User: My minibinder covers a strand edge and the neighbouring helical surface of a 2'-5' RNA ligase family protein from Nocardioidaceae.

Target: MALAVCLLLDPPADAVVRRLWARLEEAGVPSLASHTHGRHVPHLTYASLRTWDLAAVTAALSALPAGPPMRLHLDGLGVFRRSRCWLAPALTPDLEPRQRAVAEAAVATGADLHKHYRPGEWTPHVTLAPRLHLDQLPVVAHLVNDVLPLVTTASRAALIDTSTGDRHGLPHLV

Starting binder: MNWIIIIYMSSTVSGGGESYSVEVVISNEDGKYIFYFTVSDKDLIEKIIEIILERFEEFERRR

Predicted complex (target, then binder):
């Protein structure tokens, strides 16, 4: 159970990632589409909070200066062995500072930040499958090769309850 | 063994046909291993990645 501060993909990239999720399912690789509550959307997570006050977090993130839309250039397929696989955004100079501002604002409310989202320890990613056996990676690479590079401009953010899929919009955060 | 694996894939189409370039980067606490290959047959990408992963796991067990 967590509250995720998420950057949402633009509609064309959202459609591409959802189709990729479906192709993974057809190949026998459970994707985010079938995971837990089944209401997942393609996204990049800036911060994951283990405990939170929703009103306080919403207020703190609403007080951050609005940023320009975030351009993501997804050009790699990442994997941690026996863990999730994901699309890797290219390193850009604006992504880490924005993540840092979001994480620090959330922590300032007293929220408990997941260790992997501490500034400096964050690996940005767009999840494809929550658990991948390493012997499945070649078939996933085959499928992903068809859609990379994938460029998207993320102009919307949301707070997402990971246990239910419920969203609370944060349109000014991007 | 705790690895992060990132696979970068690109393709070009020219007068001679399709060319696929693949870079497999495996990173852990001990170092970074980079495997790079180019093929003209897309189906070879999957097979070569499979070989790389199998041999790397075997190599790491023997260290």
């Amino acid at each position: 159970m967590a509250l995720a501060v998420c950057l949402l993909l633009d509609p064309p990239a959202d459609a591409v990632v959802r189709r990729l999720w479906a192709r993974l399912e057809e190949a026998g690789v459970p994707s985010l589409a079938s995971h837990t509550h089944g209401r997942h959307v393609p996204h990049l997570t800036y911060a994951s909070l283990r405990t939170w006050d929703l009103a306080a977090v919403t207020a703190a993130l609403s007080a951050l200066p609005a940023g320009p839309p975030m351009r993501l250039h997804l050009d790699g397929l990442g994997v941690f062995r026996r863990s999730r696989c994901w699309l890797a955004p290219a390193l850009t100079p604006d992504l880490e500072p924005r993540q840092r501002a979001v994480a620090e604002a959330a922590v300032a409310t007293g929220a408990d930040l997941h260790k992997h989202y501490r500034p400096g320890e964050w690996t940005p990613h767009v999840t494809l499958a929550p658990r991948l056996h390493l012997d499945q990676l070649p078939v996933v690479a085959h499928l992903v090769n068809d859609v990379l590079p994938l460029v998207t401009t993320a102009s919307r953010a949301a707070l997402i309850d990971t246990s239910t899929g419920d969203r609370h919009g944060l349109p000014h955060l991007v | 063994m705790n690895w992060i694996i990132i696979i970068y894939m690109s393709s070009t189409v020219s007068g001679g046909g399709e060319s696929y370039s693949v870079e497999v980067v495996i990173s852990n606490e001990d170092g970074k291993y980079i495997f790079y290959f180019t093929v003209s047959d897309k189906d070879l990408i999957e097979k070569i990645i499979e070989i790389i992963l199998e041999r790397f796991e075997e190599f790491e067990r023997r260290r």

What holds them together?

Model: The binder's first strand pairs with the target's, I5 and I7 forming backbone hydrogen bonds to target V79 and L77. The binder's helix covers target L137 and P138. All structures and binding effects here are computed, so they are plausible estimates rather than measurements.

User: With this design as the baseline, what does I5→L + M9→V do?

Model: Predicted affinity falls sharply. In the baseline, I5 rests on target L137, and M9 on target A141, V144 and N145. Valine may be too short for that patch, but the candidate has no reliable placement, and either replacement could be responsible.

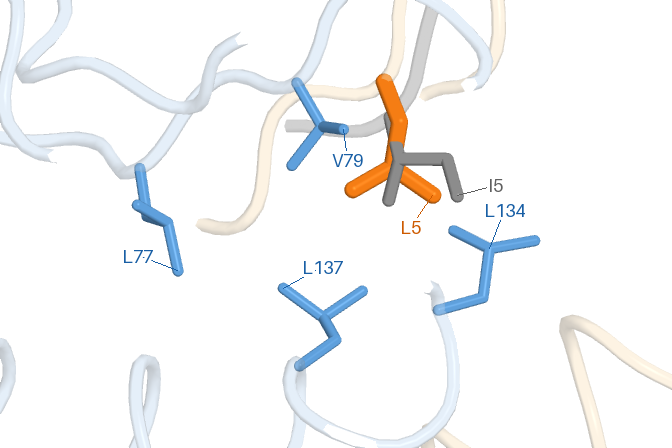
I5→L near target V79 and L137, with the old side chain gray, the new one orange and target residues blue. The close-ups each come from a single predicted structure, whose polar contacts are dashed; the text counts only contacts that most of the models share.

User: And I6→T + K42→I?

Model: This candidate is predicted to bind more weakly. Threonine adds polarity where I6 meets target W86, and isoleucine removes the charge behind helix residue K42's salt bridge to target D146. Either could hurt, though the new contacts are uncertain.

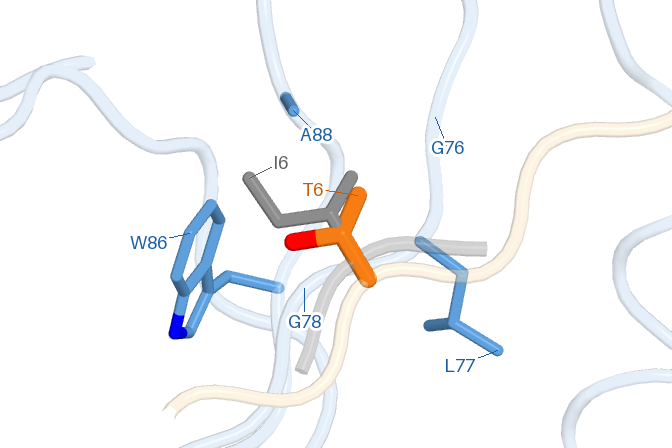
I6→T, overlaid on the earlier design's pose, near target W86 and A88.

User: What about I5→F alone?

Model: Predicted affinity drops. A rigid ring may fit poorly where isoleucine meets target L137, although there is no dependable pose to confirm it.

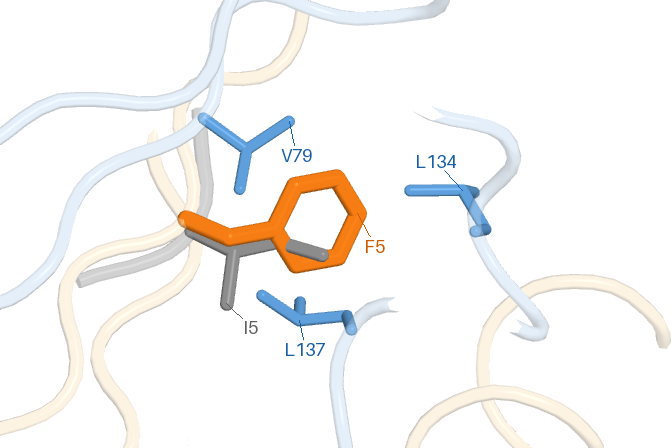
I5→F near target V79, L134 and L137.

User: How does I4→R + E50→F fare?

Model: Weaker binding is predicted, with the pose unresolved. Strand residue I4 lies against target F80 and W86, while helix residue E50 only grazes target P138. Arginine's charge may suit that aromatic patch poorly, but its effect is not isolated.

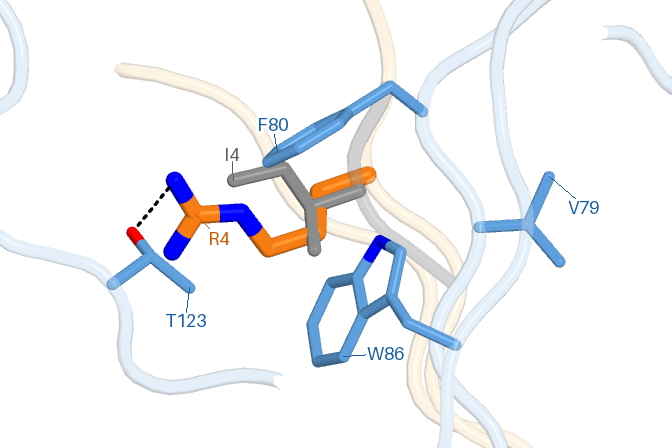
I4→R near target F80 and W86.

User: And the opposite charge, I4→E?

Model: Predicted affinity falls here too. The new contacts are unclear, but burying a carboxylate against target F80 and W86 would cost it its surrounding water, which suggests a need for a nonpolar side chain.

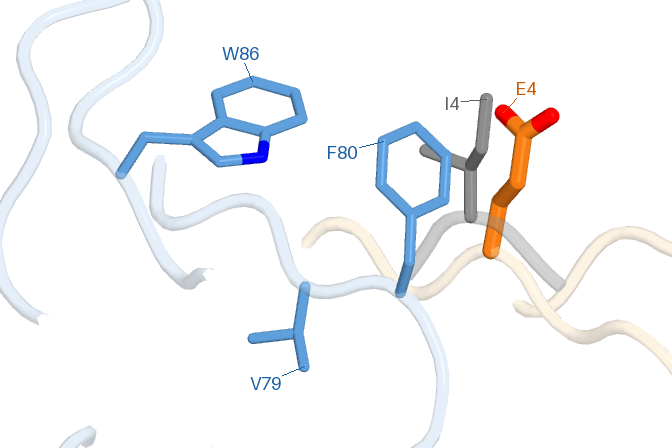
I4→E near target V79, F80 and W86.

User: What happens with N2→M + I5→V?

Model: The candidate is expected to bind more weakly and cannot be placed reliably. Loop residue N2 has no lasting target contact, so suspicion falls on valine, which offers target L137 one carbon less than isoleucine does.

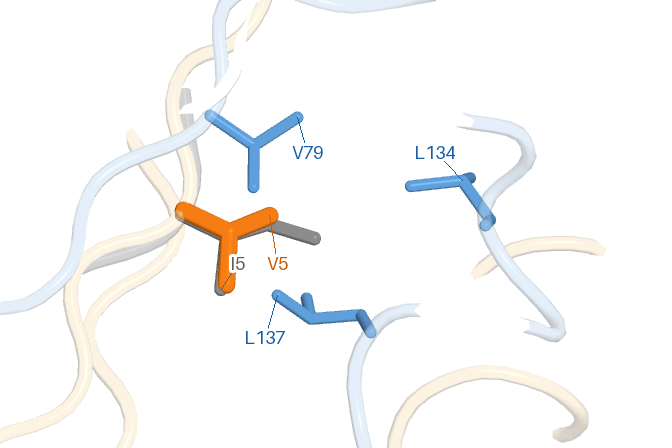
I5→V near target V79 and L137.

User: What of I5→L + I6→A?

Model: Much weaker binding is predicted, with no trustworthy pose. Alanine removes most of the side chain that meets target W86. Both candidates containing L5 suffer badly, hinting that leucine's branching fits poorly, but each carries another replacement.

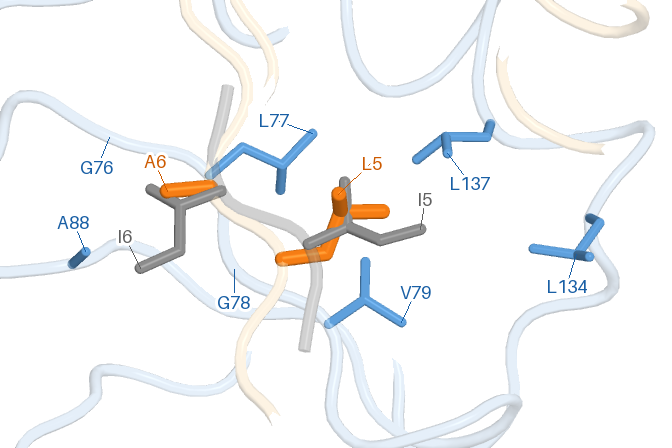
I5→L + I6→A near target G78, V79, A88 and L137.

User: In the helix, what does L53→F + E57→Y do?

Model: It lowers predicted affinity. L53 sits against target L137 and P138, while E57 skims target R81 and L134. The larger rings may crowd this surface, though their positions are uncertain.

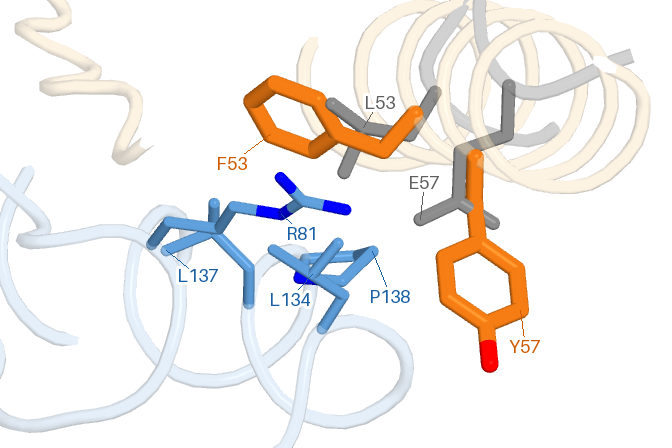
L53→F + E57→Y near target R81, L134, L137 and P138.

User: And I45→Y + E50→M?

Model: Predicted affinity is essentially unchanged, so the baseline stays. Y45, like I45, only brushes the target around N145. M50 settles against target L134, L137 and P138, where E50 made little contact, and binder E57 gains a salt bridge to target R82. The contacts do not explain why this brings no benefit.

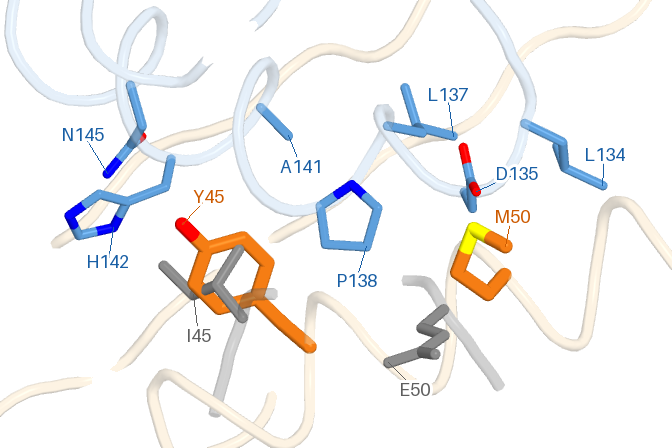
I45→Y + E50→M near target L134, L137, P138 and N145.

User: How about I6→F + I49→M?

Model: This pair is predicted to bind more weakly. I6 meets target W86, and helix residue I49 meets target P138. Both replacements are hydrophobic, so shape may matter, but no settled pose shows how.

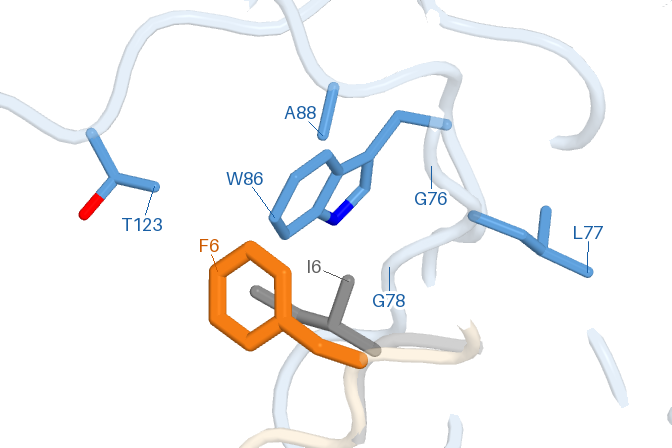
I6→F near target G78, W86 and A88.

User: What does I5→M + Y8→R give?

Model: Predicted affinity rises greatly, and this becomes the baseline. M5 keeps the backbone bond to target V79 and the contact with L137, and now also packs against V79, as does binder W3. Where Y8 lay against target D75 and G76, R8 forms a salt bridge with D75. Methionine's flexible, unbranched chain and arginine's complementary charge may both help, but their shares cannot be separated.

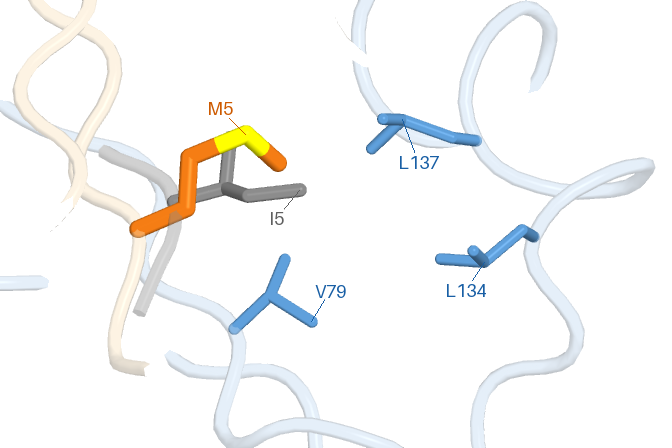
I5→M near target V79, L134 and L137.

User: From there, what about M9→F?

Model: It is predicted to bind more tightly and is carried forward. In the baseline, M9 contacts target N145. F9 keeps that, reaches target L148 and adds a backbone hydrogen bond to target D75, although binder R8 loses its packing against D75. The ring probably anchors this end of the strand, extending the pairing.

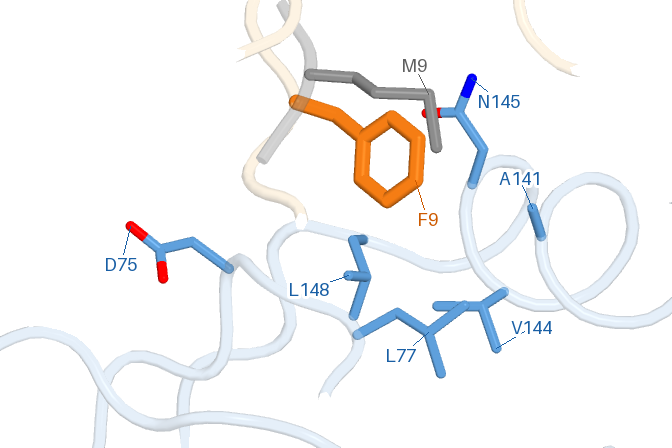
M9→F near target D75, N145 and L148.

User: And N2→E + W3→T in the opening loop?

Model: Predicted affinity falls steeply. W3 lies against target V79, R81 and L134 and bonds to R81's backbone, whereas T3 makes only glancing contact. Binder M1 also loses its hydrogen bond to R81. E2, like N2, hardly reaches the target, so the missing indole ring is the likelier cause.

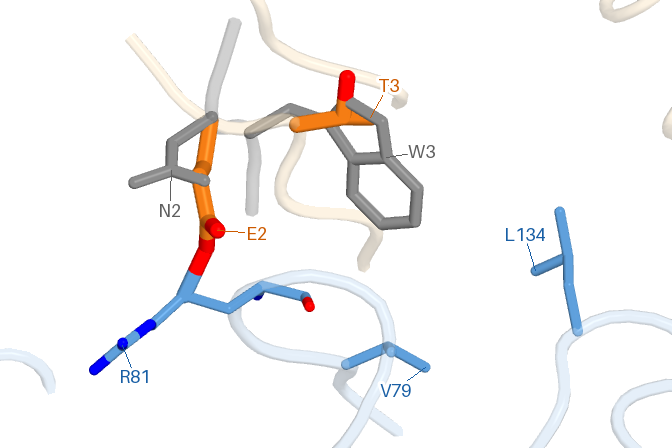
N2→E + W3→T near target V79, R81 and L134.

User: What comes of I45→L + E57→K?

Model: The prediction is weaker binding. Position 45 stays marginal, while K57 trades a salt bridge with target R81 for one with target D135, and binder E60 takes over R81. Binder I49 and L53 gain contact with target P138, but R8 loses a hydrogen bond to the backbone of target P89. These mixed changes give no clear cause.

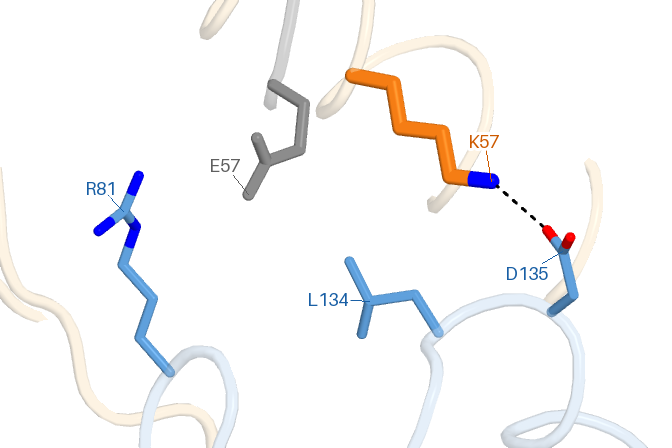
E57→K near target R81, L134 and D135.

User: How does R8→K + K42→I compare?

Model: Predicted affinity declines. K8 still pairs with target D75 but lacks arginine's bond to target P89, and I42 gives up the salt bridge to target D146. Binder F9 also loses its backbone bond to D75 and its contact with target L148. Either replacement could contribute.

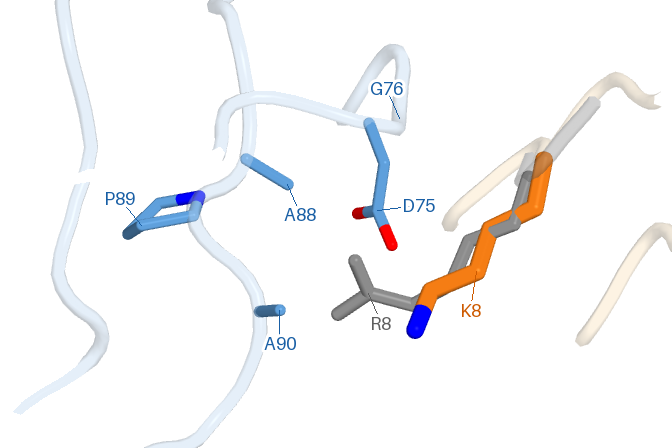
R8→K near target D75 and P89.

User: And F56→W + E57→K?

Model: Tighter binding is predicted, making this the baseline. K57 again switches from target R81 to D135, with binder E60 taking R81, so each faces an opposite charge. Neither F56 nor W56 touches the target consistently. Since E57→K also appears in a candidate with lower predicted affinity, the salt bridges alone do not explain the gain.

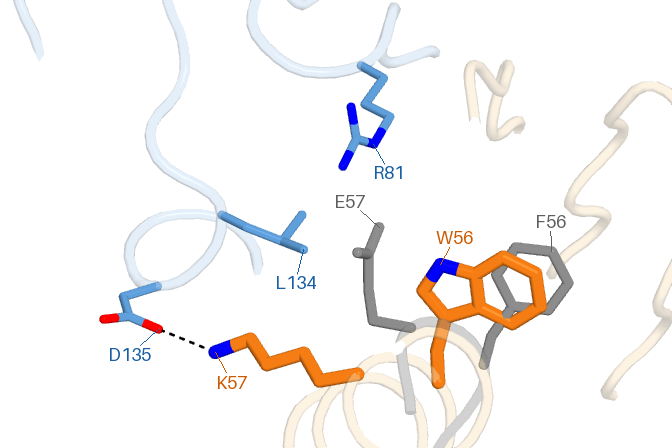
F56→W + E57→K near target R81, L134 and D135.

User: What does N2→E + W3→T do on this baseline?

Model: It is predicted to bind far more weakly. E2 now forms a salt bridge with target R81, and T3 keeps the backbone bond there. However, tryptophan's packing against target V79, R81 and L134 disappears, along with the links from binder M1 and E60 to R81. The new charge pair apparently cannot make up for those losses.

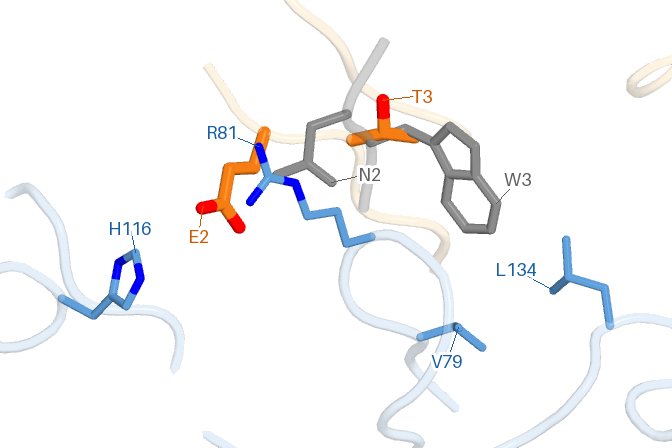
N2→E + W3→T near target V79, R81, H116 and L134.

User: What about I4→F + R63→N?

Model: Predicted affinity goes down. F4 keeps isoleucine's contact with target F80 but loses W86, and binder W3 loses its packing against target V79. Position 63 makes no lasting target contact either way, so the ring's fit is the likelier problem.

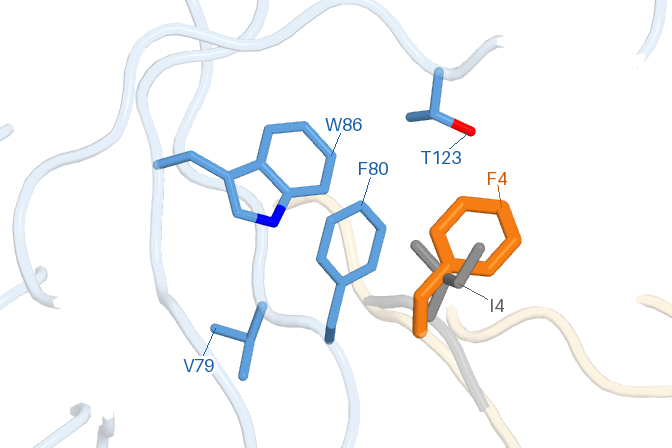
I4→F near target V79, F80 and W86.

User: And N2→D + M5→A?

Model: A large fall in affinity is predicted. A5 retains the backbone bond to target V79 but no longer reaches L137, and binder W3 loses V79. D2, like N2, only grazes target R81. This suggests that position 5 needs side-chain packing as well as strand pairing.

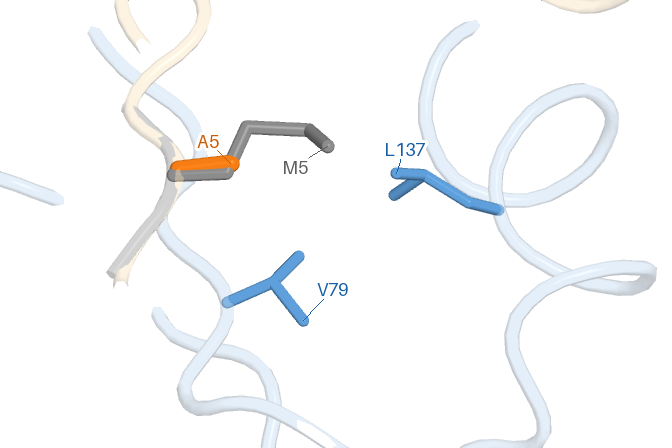
M5→A near target V79 and L137.

User: Which design comes out best overall?

Model: The one carrying I5→M + Y8→R + M9→F + F56→W + E57→K. It is predicted to bind far more tightly than the start, with a confidently modelled interface.

Final binder: MNWIMIIRFSSTVSGGGESYSVEVVISNEDGKYIFYFTVSDKDLIEKIIEIILERWKEFERRR

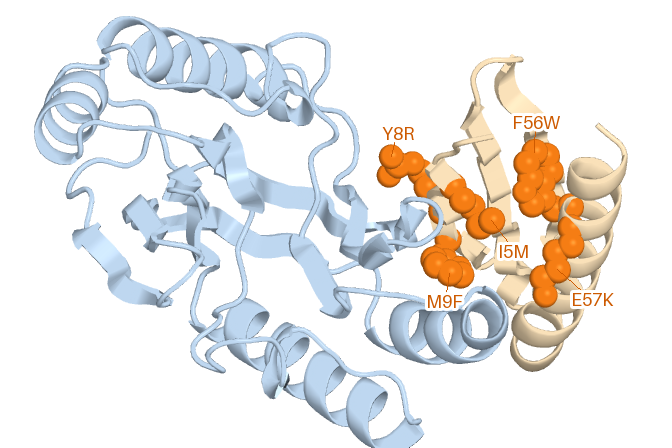
The whole final complex, with the target pale blue, the binder pale orange and side chains that differ from the start as orange spheres.

User: So what does this target want from a binder?

Model: The predictions favor a strand whose backbone pairs with target R81, V79, L77 and D75 through binder positions 3, 5, 7 and 9. Those positions suit a broad tryptophan, a flexible methionine, an isoleucine and a phenylalanine, respectively. Between them, isoleucines at 4 and 6 cover the target's F80 and W86 patch, and arginine at 8 meets target D75.

Along the binder's helix, they favor aliphatic I49 and L53 over the surface around target P138, flanked by complementary charges: K42 for target D146, K57 for target D135 and E60 for target R81.

They disfavor glutamate at 4 and phenylalanine at 5. With less certainty, because the replacements come in pairs, they also argue against shrinking W3 or M5, putting leucine at 5, removing K42's charge, and exchanging the isoleucines at 4 and 6 for polar, small or aromatic side chains.